# A helical minibinder for an ArsR/SmtB family metalloregulator

The starting design was a 63-residue minibinder that laid two helices against an ArsR/SmtB family metalloregulatory transcription factor from Pseudomonadota.

Target sequence: MNASDKLTELADMFHLMGDPTRLSILFACLDRARAVGELAVETGASASLVSHHLRLLRAARIVRAERRGRQIFYCAADAHIRDVLRDMVAHAGEPQVTVHDNSRPPAKPRRTRRKDVA

Starting binder sequence: SPERVIARKKAEALLSALLEFKRALQILINKAGGAEKESLQAVMAGFNRLERLVRALIEDLKQ

Computed backbone of the complex, before any changes:
């Protein structure tokens, strides 16, 4: 598999995650397996809507199902997607040095209408 | 070169999909509060960096 094929795989993955409810479900089950009921409570979506989105994510191999006794649990199928999303969160957790000059507040540029799109 | 044109079109498709993802992430950020919102905003910053890299790749492939 070459670099160009990896671009297509990434594009497909991001396209599928371009639904806010589906993305919320994915985030809720990244770190550990969760049942549909837990995901519904955590995301605020109905159980039937959660099941629908999980079916799409499973068909795309973004999540996988695990049967544990009588329940089915869902988690990230590909360690790479879990690691990418965790890495983005971990980078976000780096300390930001905020320079506070108490003699002047941080400069907010005056809101000027700029049309930078040509 | 045909290989560069193909790669550029694939990078453009990636950019389009990334922008759809960022729209969805922004909706989650808008709904969130407190520490969850801050965490999601930091994730967005990571994907803003990825967007810049993809745009640079597209520009390089135009030659």
């Amino acid at each position: 598999m070459n670099a160009s094929d990896k671009l297509t795989e990434l594009a497909d993955m991001f396209h599928l995650m371009g639904d806010p409810t589906r993305l919320s479900i994915l985030f809720a089950c990244l770190d550990r397996a969760r049942a549909v009921g837990e995901l519904a409570v955590e995301t605020g979506a109905s159980a039937s809507l959660v099941s629908h989105h999980l079916r799409l994510l499973r068909a795309a191999r973004i999540v996988r199902a695990e049967r544990r006794g009588r329940q089915i649990f869902y988690c990230a199928a590909d360690a790479h997607i879990r690691d990418v999303l965790r890495d983005m969160v971990a980078h976000a957790g780096e300390p930001q040095v905020t320079v506070h000059d108490n003699s002047r507040p941080p400069a907010k540029p005056r809101r000027t209408r700029r049309k930078d799109v040509a | 070169s045909p290989e560069r044109v193909i790669a550029r079109k694939k990078a453009e498709a990636l950019l389009s999909a990334l922008l759809e993802f960022k729209r969805a992430l922004q909706i989650l950020i808008n709904k969130a509060g407190g520490a969850e919102k801050e965490s999601l905003q930091a994730v967005m910053a990571g994907f803003n960096r990825l967007e810049r890299l993809v745009r640079a790749l597209i520009e390089d492939l135009k030659q």

On binder helix 1, L14, A17, L18 and F21 gathered around target F14, A24 faced target G18, D19 and P20, and L25 and L28 met target L23 and F27. Binder K10 and E20 hydrogen-bonded to target S4 and H15, respectively. Helix 2 set L40 against target F27, V43 against target V89, F47 and L50 against target F14, and L57 against target L7.

All structures and mutation effects were computed predictions, not measurements. Each candidate mutated the working design, the best binder up to that point, and was compared with it.

## S39Y

S39Y was predicted to bind much more tightly. The serine on helix 2 had made no lasting contact, whereas tyrosine rested against target F27. The larger aromatic side chain probably covered nonpolar surface that serine could not reach. This candidate became the working design.

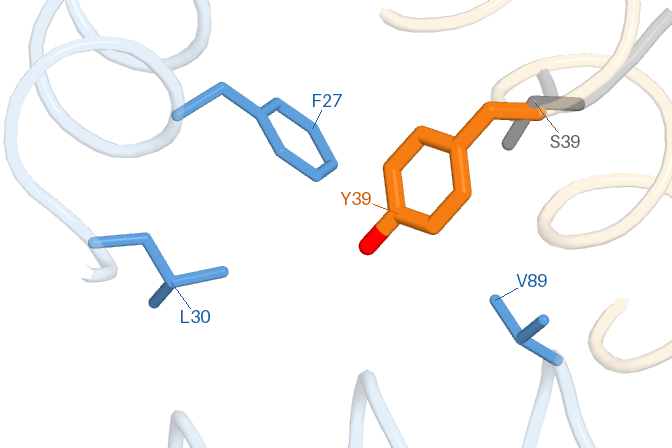
S39Y, with the old side chain gray, the new one orange, and target F27, L30 and V89 blue. The close-ups each come from a single predicted structure, whose polar contacts are dashed; some don't hold up in repeat predictions, and the text doesn't count them.

## L57E

The predicted effect of L57E was strongly negative, and leucine stayed. Late in helix 2, it had lain against target L7, while glutamate found no stable partner. Binder L28 also lost contact with target F27. A carboxylate was probably a poor substitute in a leucine pairing that steadied this end of the helix.

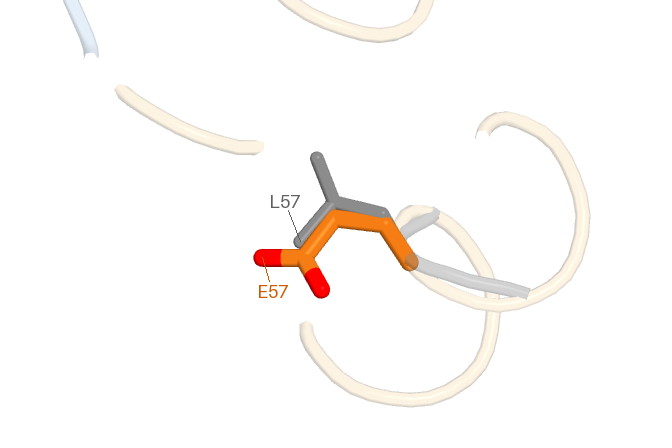
L57E, with the old binder overlaid on the new pose and no target residue near enough to draw.

## L14Y+V43Q

L14Y+V43Q was expected to be a far weaker binder and was dropped. Binder L14 had nestled among target L10, A11 and F14, and binder V43 against target V89. The candidate could not be placed reliably. Crowding by tyrosine or a polar amide on nonpolar surface could each have been responsible.

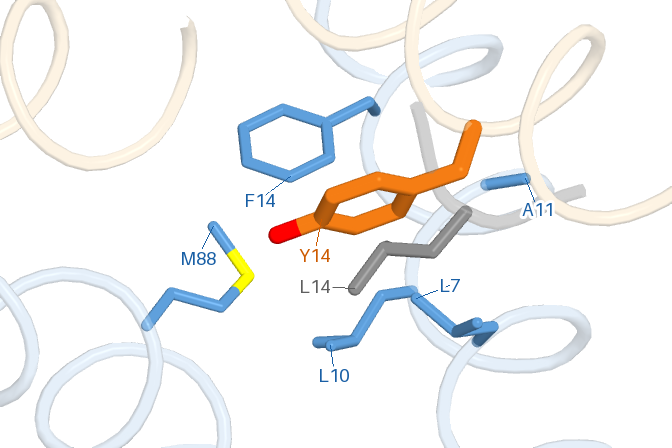
L14Y with target L7, L10, A11, F14 and M88.

## K10T+Y39I

K10T+Y39I was computed to be highly unfavorable and was not kept. Binder K10 had hydrogen-bonded to target S4 and lain along target L7, while binder Y39 had covered target F27. No dependable binding arrangement emerged. Both replacements were shorter and branched near the backbone, so either may have fallen short of its partners.

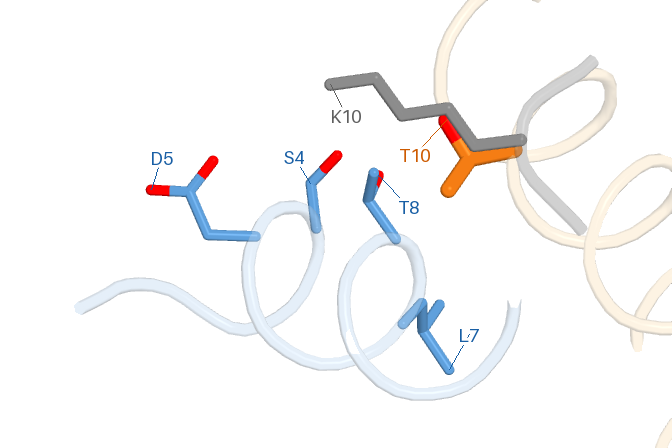
K10T with target S4, D5, L7 and T8.

## A24E+F47Y

With A24E+F47Y, predicted binding was much worse, leaving the working design unchanged. Binder A24 had sat against target G18, D19 and P20, and binder F47 against target F14, L85 and M88. The new geometry was uncertain. Glutamate may have brought bulk and negative charge too near target D19, or the tyrosine hydroxyl may have lacked a polar partner.

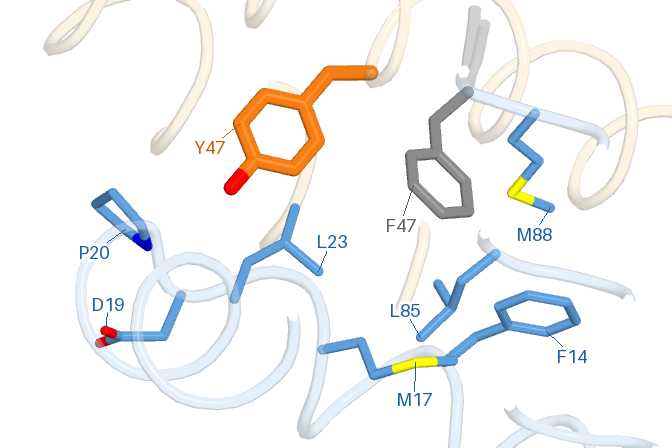
F47Y with target residues including F14, M17, L85 and M88.

## A13V+L40K

A13V+L40K was predicted to bind better, and both mutations were carried forward. Binder position 13 only grazed target A11 before and after. Lysine at position 40 kept leucine's contact with target F27, plausibly through its hydrocarbon stem. These unchanged contacts did not explain the gain.

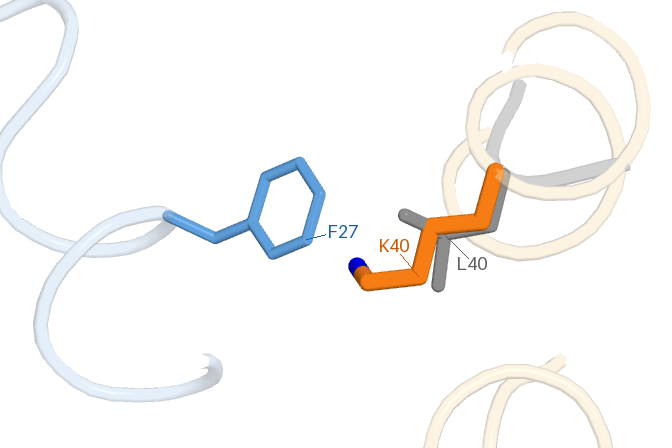
L40K beside target F27, with the old binder overlaid on the new pose.

## L28F+F47I

L28F+F47I was predicted to bind far more weakly and was set aside. Binder F28 retained target L23, S24 and F27 but lost leucine's contact with target P20. Binder I47 still met target F14 and M88. Elsewhere, binder L14 parted from target F14 and binder A24 from target D19, suggesting that the altered shapes disturbed the seating of helix 1.

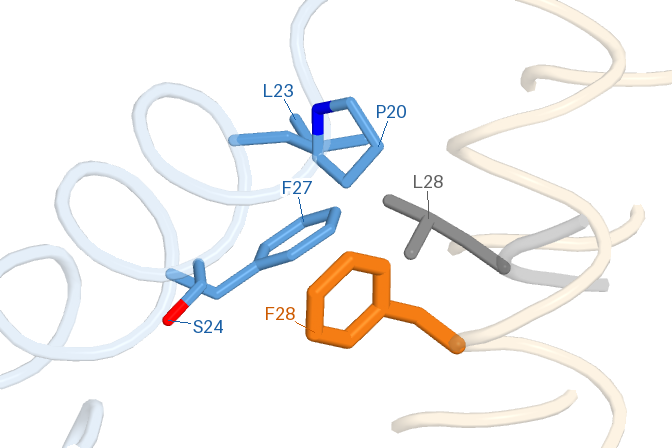
L28F with target P20, L23, S24 and F27.

## F47A+L53E

The predicted effect of F47A+L53E was strongly positive, and both joined the working design. Alanine gave up phenylalanine's contact with target F14 and only brushed target M88. Binder position 53 had no persistent partner in either form, but binder R49 gained a contact with target H91. Less bulk at position 47 may have let helix 2 settle differently, although neither mutation was tested alone.

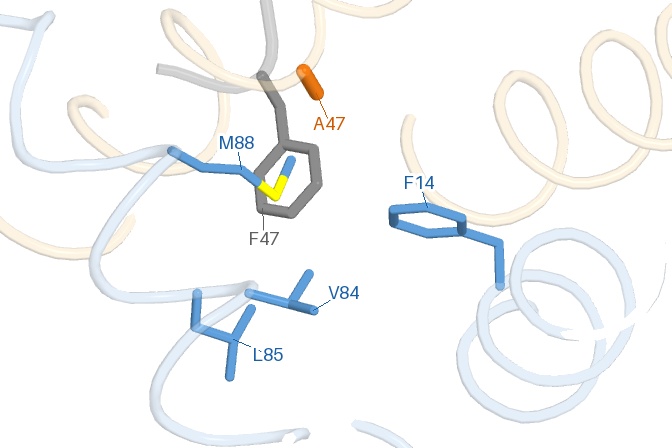
F47A with target F14, V84, L85 and M88.

## A24F+Y39M

A24F+Y39M was expected to be a much weaker binder and was discarded. Binder F24 kept target G18 and P20 but lost target D19, while binder M39 stayed on target F27 and exchanged target V89 for L30. Helix 1 also lost K10's salt bridge to target D5, E20's hydrogen bond to target H15 and L25's contact with target L23. A ring in alanine's place may have wedged the helix outward.

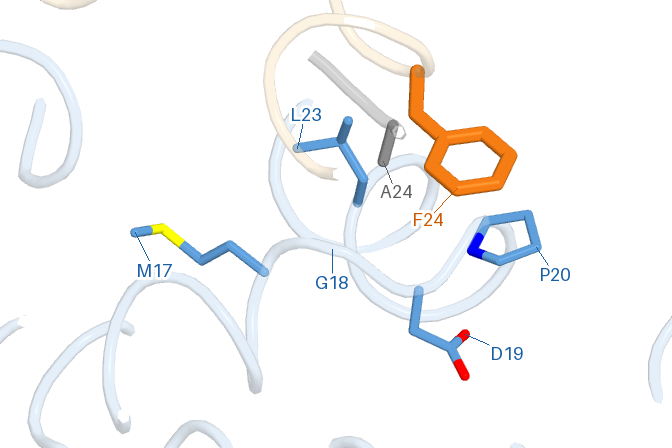
A24F with target M17, G18, D19, P20 and L23.

## E20S+R49S

E20S+R49S left predicted binding essentially unchanged and was not adopted. Binder S20 lacked glutamate's hydrogen bond to target H15 and merely skimmed target G18, while binder S49 lost arginine's contact with target H91. Both histidine contacts therefore appeared dispensable, perhaps because water can satisfy such polar groups comparably well.

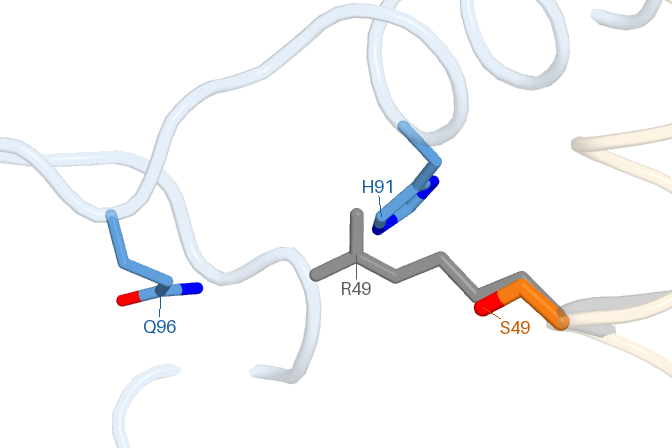
R49S with target H91 and Q96.

## L14I+V43W

L14I+V43W was computed to be very unfavorable, so neither mutation was retained. Binder I14 kept target L10 and A11 but traded target F14 for L7. Tryptophan extended valine's contact with target V89 to target F27, L30, L85 and M88. However, binder Y39 lost target V89, and binder K10 lost its salt bridge. The wider contact may have come at the expense of fit.

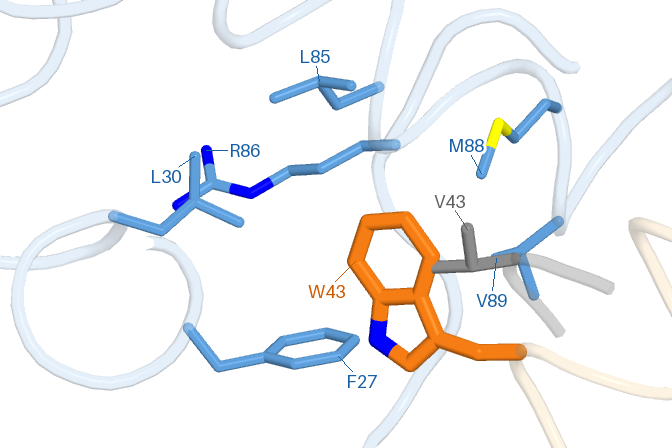
V43W with target residues including F27, L30, L85, M88 and V89.

## L28F

On its own, L28F was predicted to bind worse, and leucine remained. Phenylalanine touched target P20, L23 and S24 but not F27, and binder A24 again lost target D19. In neither F28 candidate did the ring span target P20 to F27 as leucine did in the working design, suggesting a poorer match in shape.

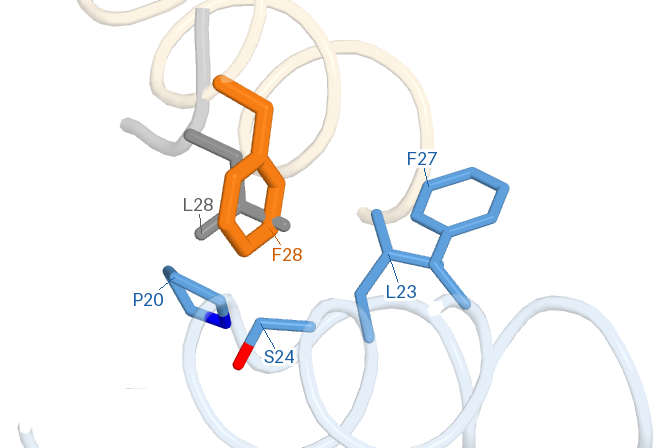
L28F among target P20, L23, S24 and F27.

## A7L+R49L

For A7L+R49L, the predicted effect was neutral, and the working design stood. Early in helix 1, leucine turned alanine's glancing approach into contacts with target A3, S4 and L7. Binder position 49 moved from target H91 to A92, and binder K10 lost its salt bridge. Gains and losses at these edges may have cancelled, or simply mattered little.

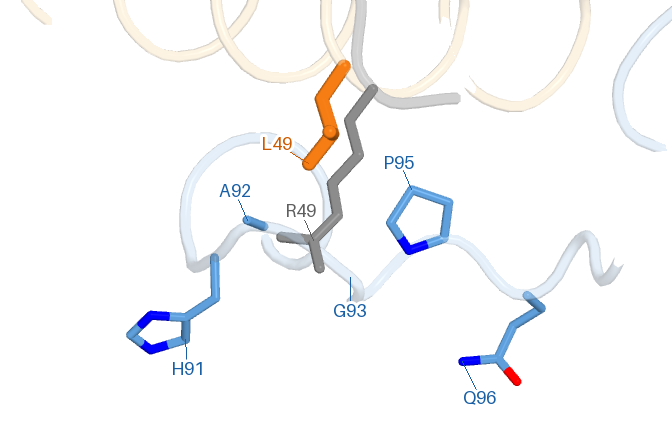
R49L with target H91, A92, G93, P95 and Q96.

## A17I+L57F

A17I+L57F was predicted to bind more weakly and was not carried forward. Binder I17 still faced target A11, F14 and H15, and binder F57 still met target L7. Binder A11 gained target L7 and binder Y39 gained target L30, but binder L14 lost target F14, and the polar links to target D5 and H15 disappeared. Extra bulk at either site may have shifted the binder.

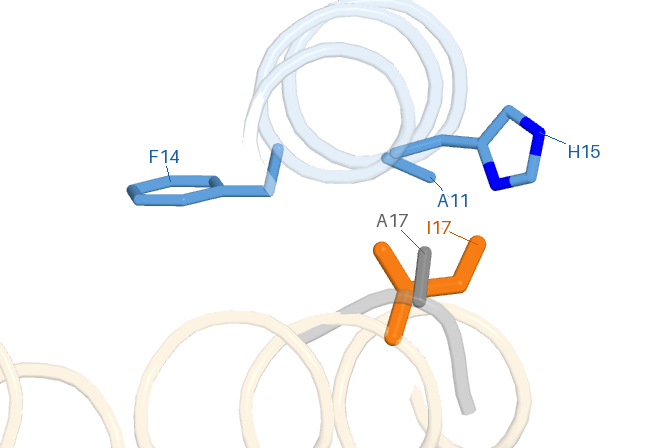
A17I with target A11, F14 and H15.

## F21L+A24L

F21L+A24L had a large negative predicted effect and was rejected. In the middle of helix 1, F21 had bridged target F14, M17 and L23, with binder A24 close against the target's G18 to P20 stretch. The new complex was too uncertain to interpret. Losing the ring could have left a gap, while enlarging alanine could have caused crowding.

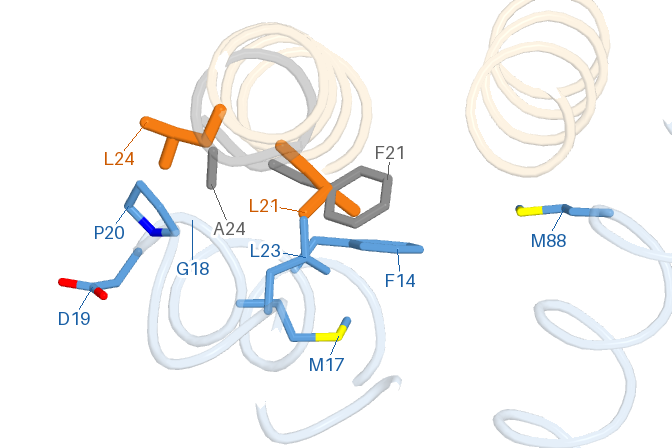
F21L+A24L with target residues including F14, M17, G18, P20 and L23.

## V5E+R49K

V5E+R49K was expected to bind about as well as the working design, which was retained. Binder position 5 had no steady partner as valine or glutamate. Binder K49 preserved arginine's contact with target H91 and added a hydrogen bond to its backbone, with no evident net benefit.

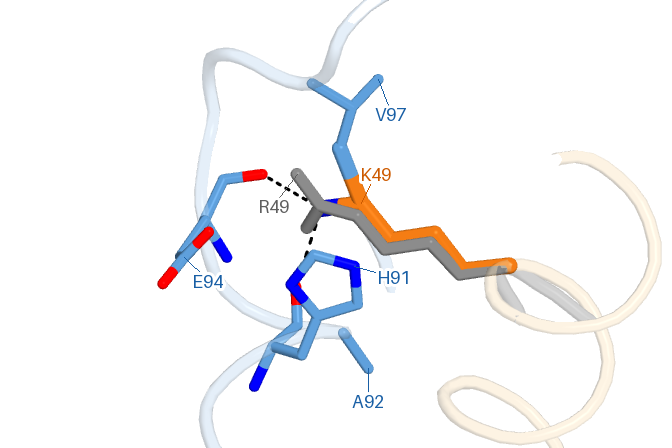
R49K with target H91, A92, E94 and V97, the old binder overlaid on the new pose.

## I27V+G46M

I27V+G46M was computed to be unfavorable and was not kept. Binder V27 maintained isoleucine's contact with target P20. Methionine reached target L85, where glycine had only skirted target M88, but binder A42 lost target V89 and binder R49 lost target H91. The added side chain may have propped helix 2 away.

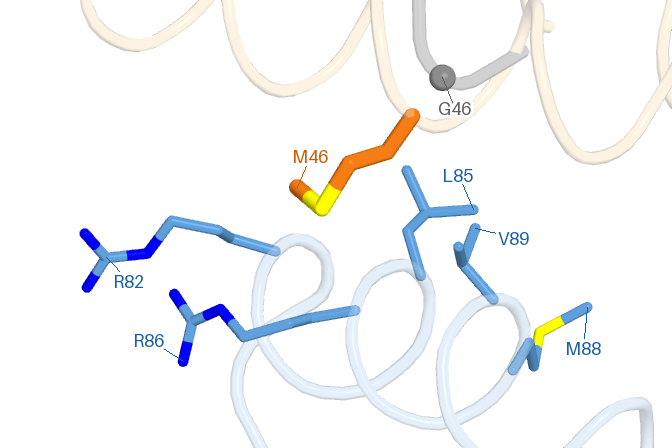
G46M with target R82, L85, R86, M88 and V89.

## The final design and what the target favored

The best design carried A13V+S39Y+L40K+F47A+L53E. It was predicted to bind much more tightly than the start, with a confidently modelled interface.

Final binder sequence: SPERVIARKKAEVLLSALLEFKRALQILINKAGGAEKEYKQAVMAGANRLEREVRALIEDLKQ

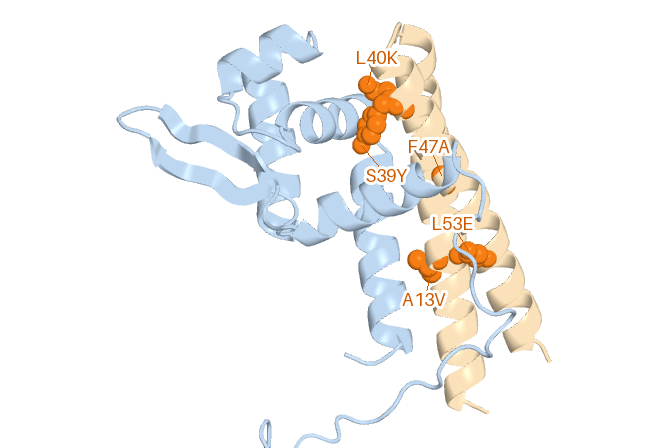
The final complex, with the target pale blue, the binder pale orange and side chains that differ from the start as orange spheres.

The predictions favored a closely fitted nonpolar face on binder helix 1: L14, A17, L18 and F21 around target F14, a small alanine at position 24 against target G18 to P20, and leucine at position 28 reaching toward target F27. On helix 2 they favored tyrosine at 39 beside target F27, a compact valine at 43 on target V89, and leucine at 57 on target L7. Alanine at 47 was favored together with glutamate at 53. Only binder positions 28, 39 and 57 were mutated singly, so the other preferences were less certain.

Binder positions 5, 7, 20 and 49 tolerated the substitutions tried. The predictions disfavored candidates that put polar side chains at binder positions 43 or 57, or added bulk at 14, 17, 24, 28, 43 or 46. Overall, they favored side chains that reached the target's nonpolar surface while leaving neighboring contacts intact.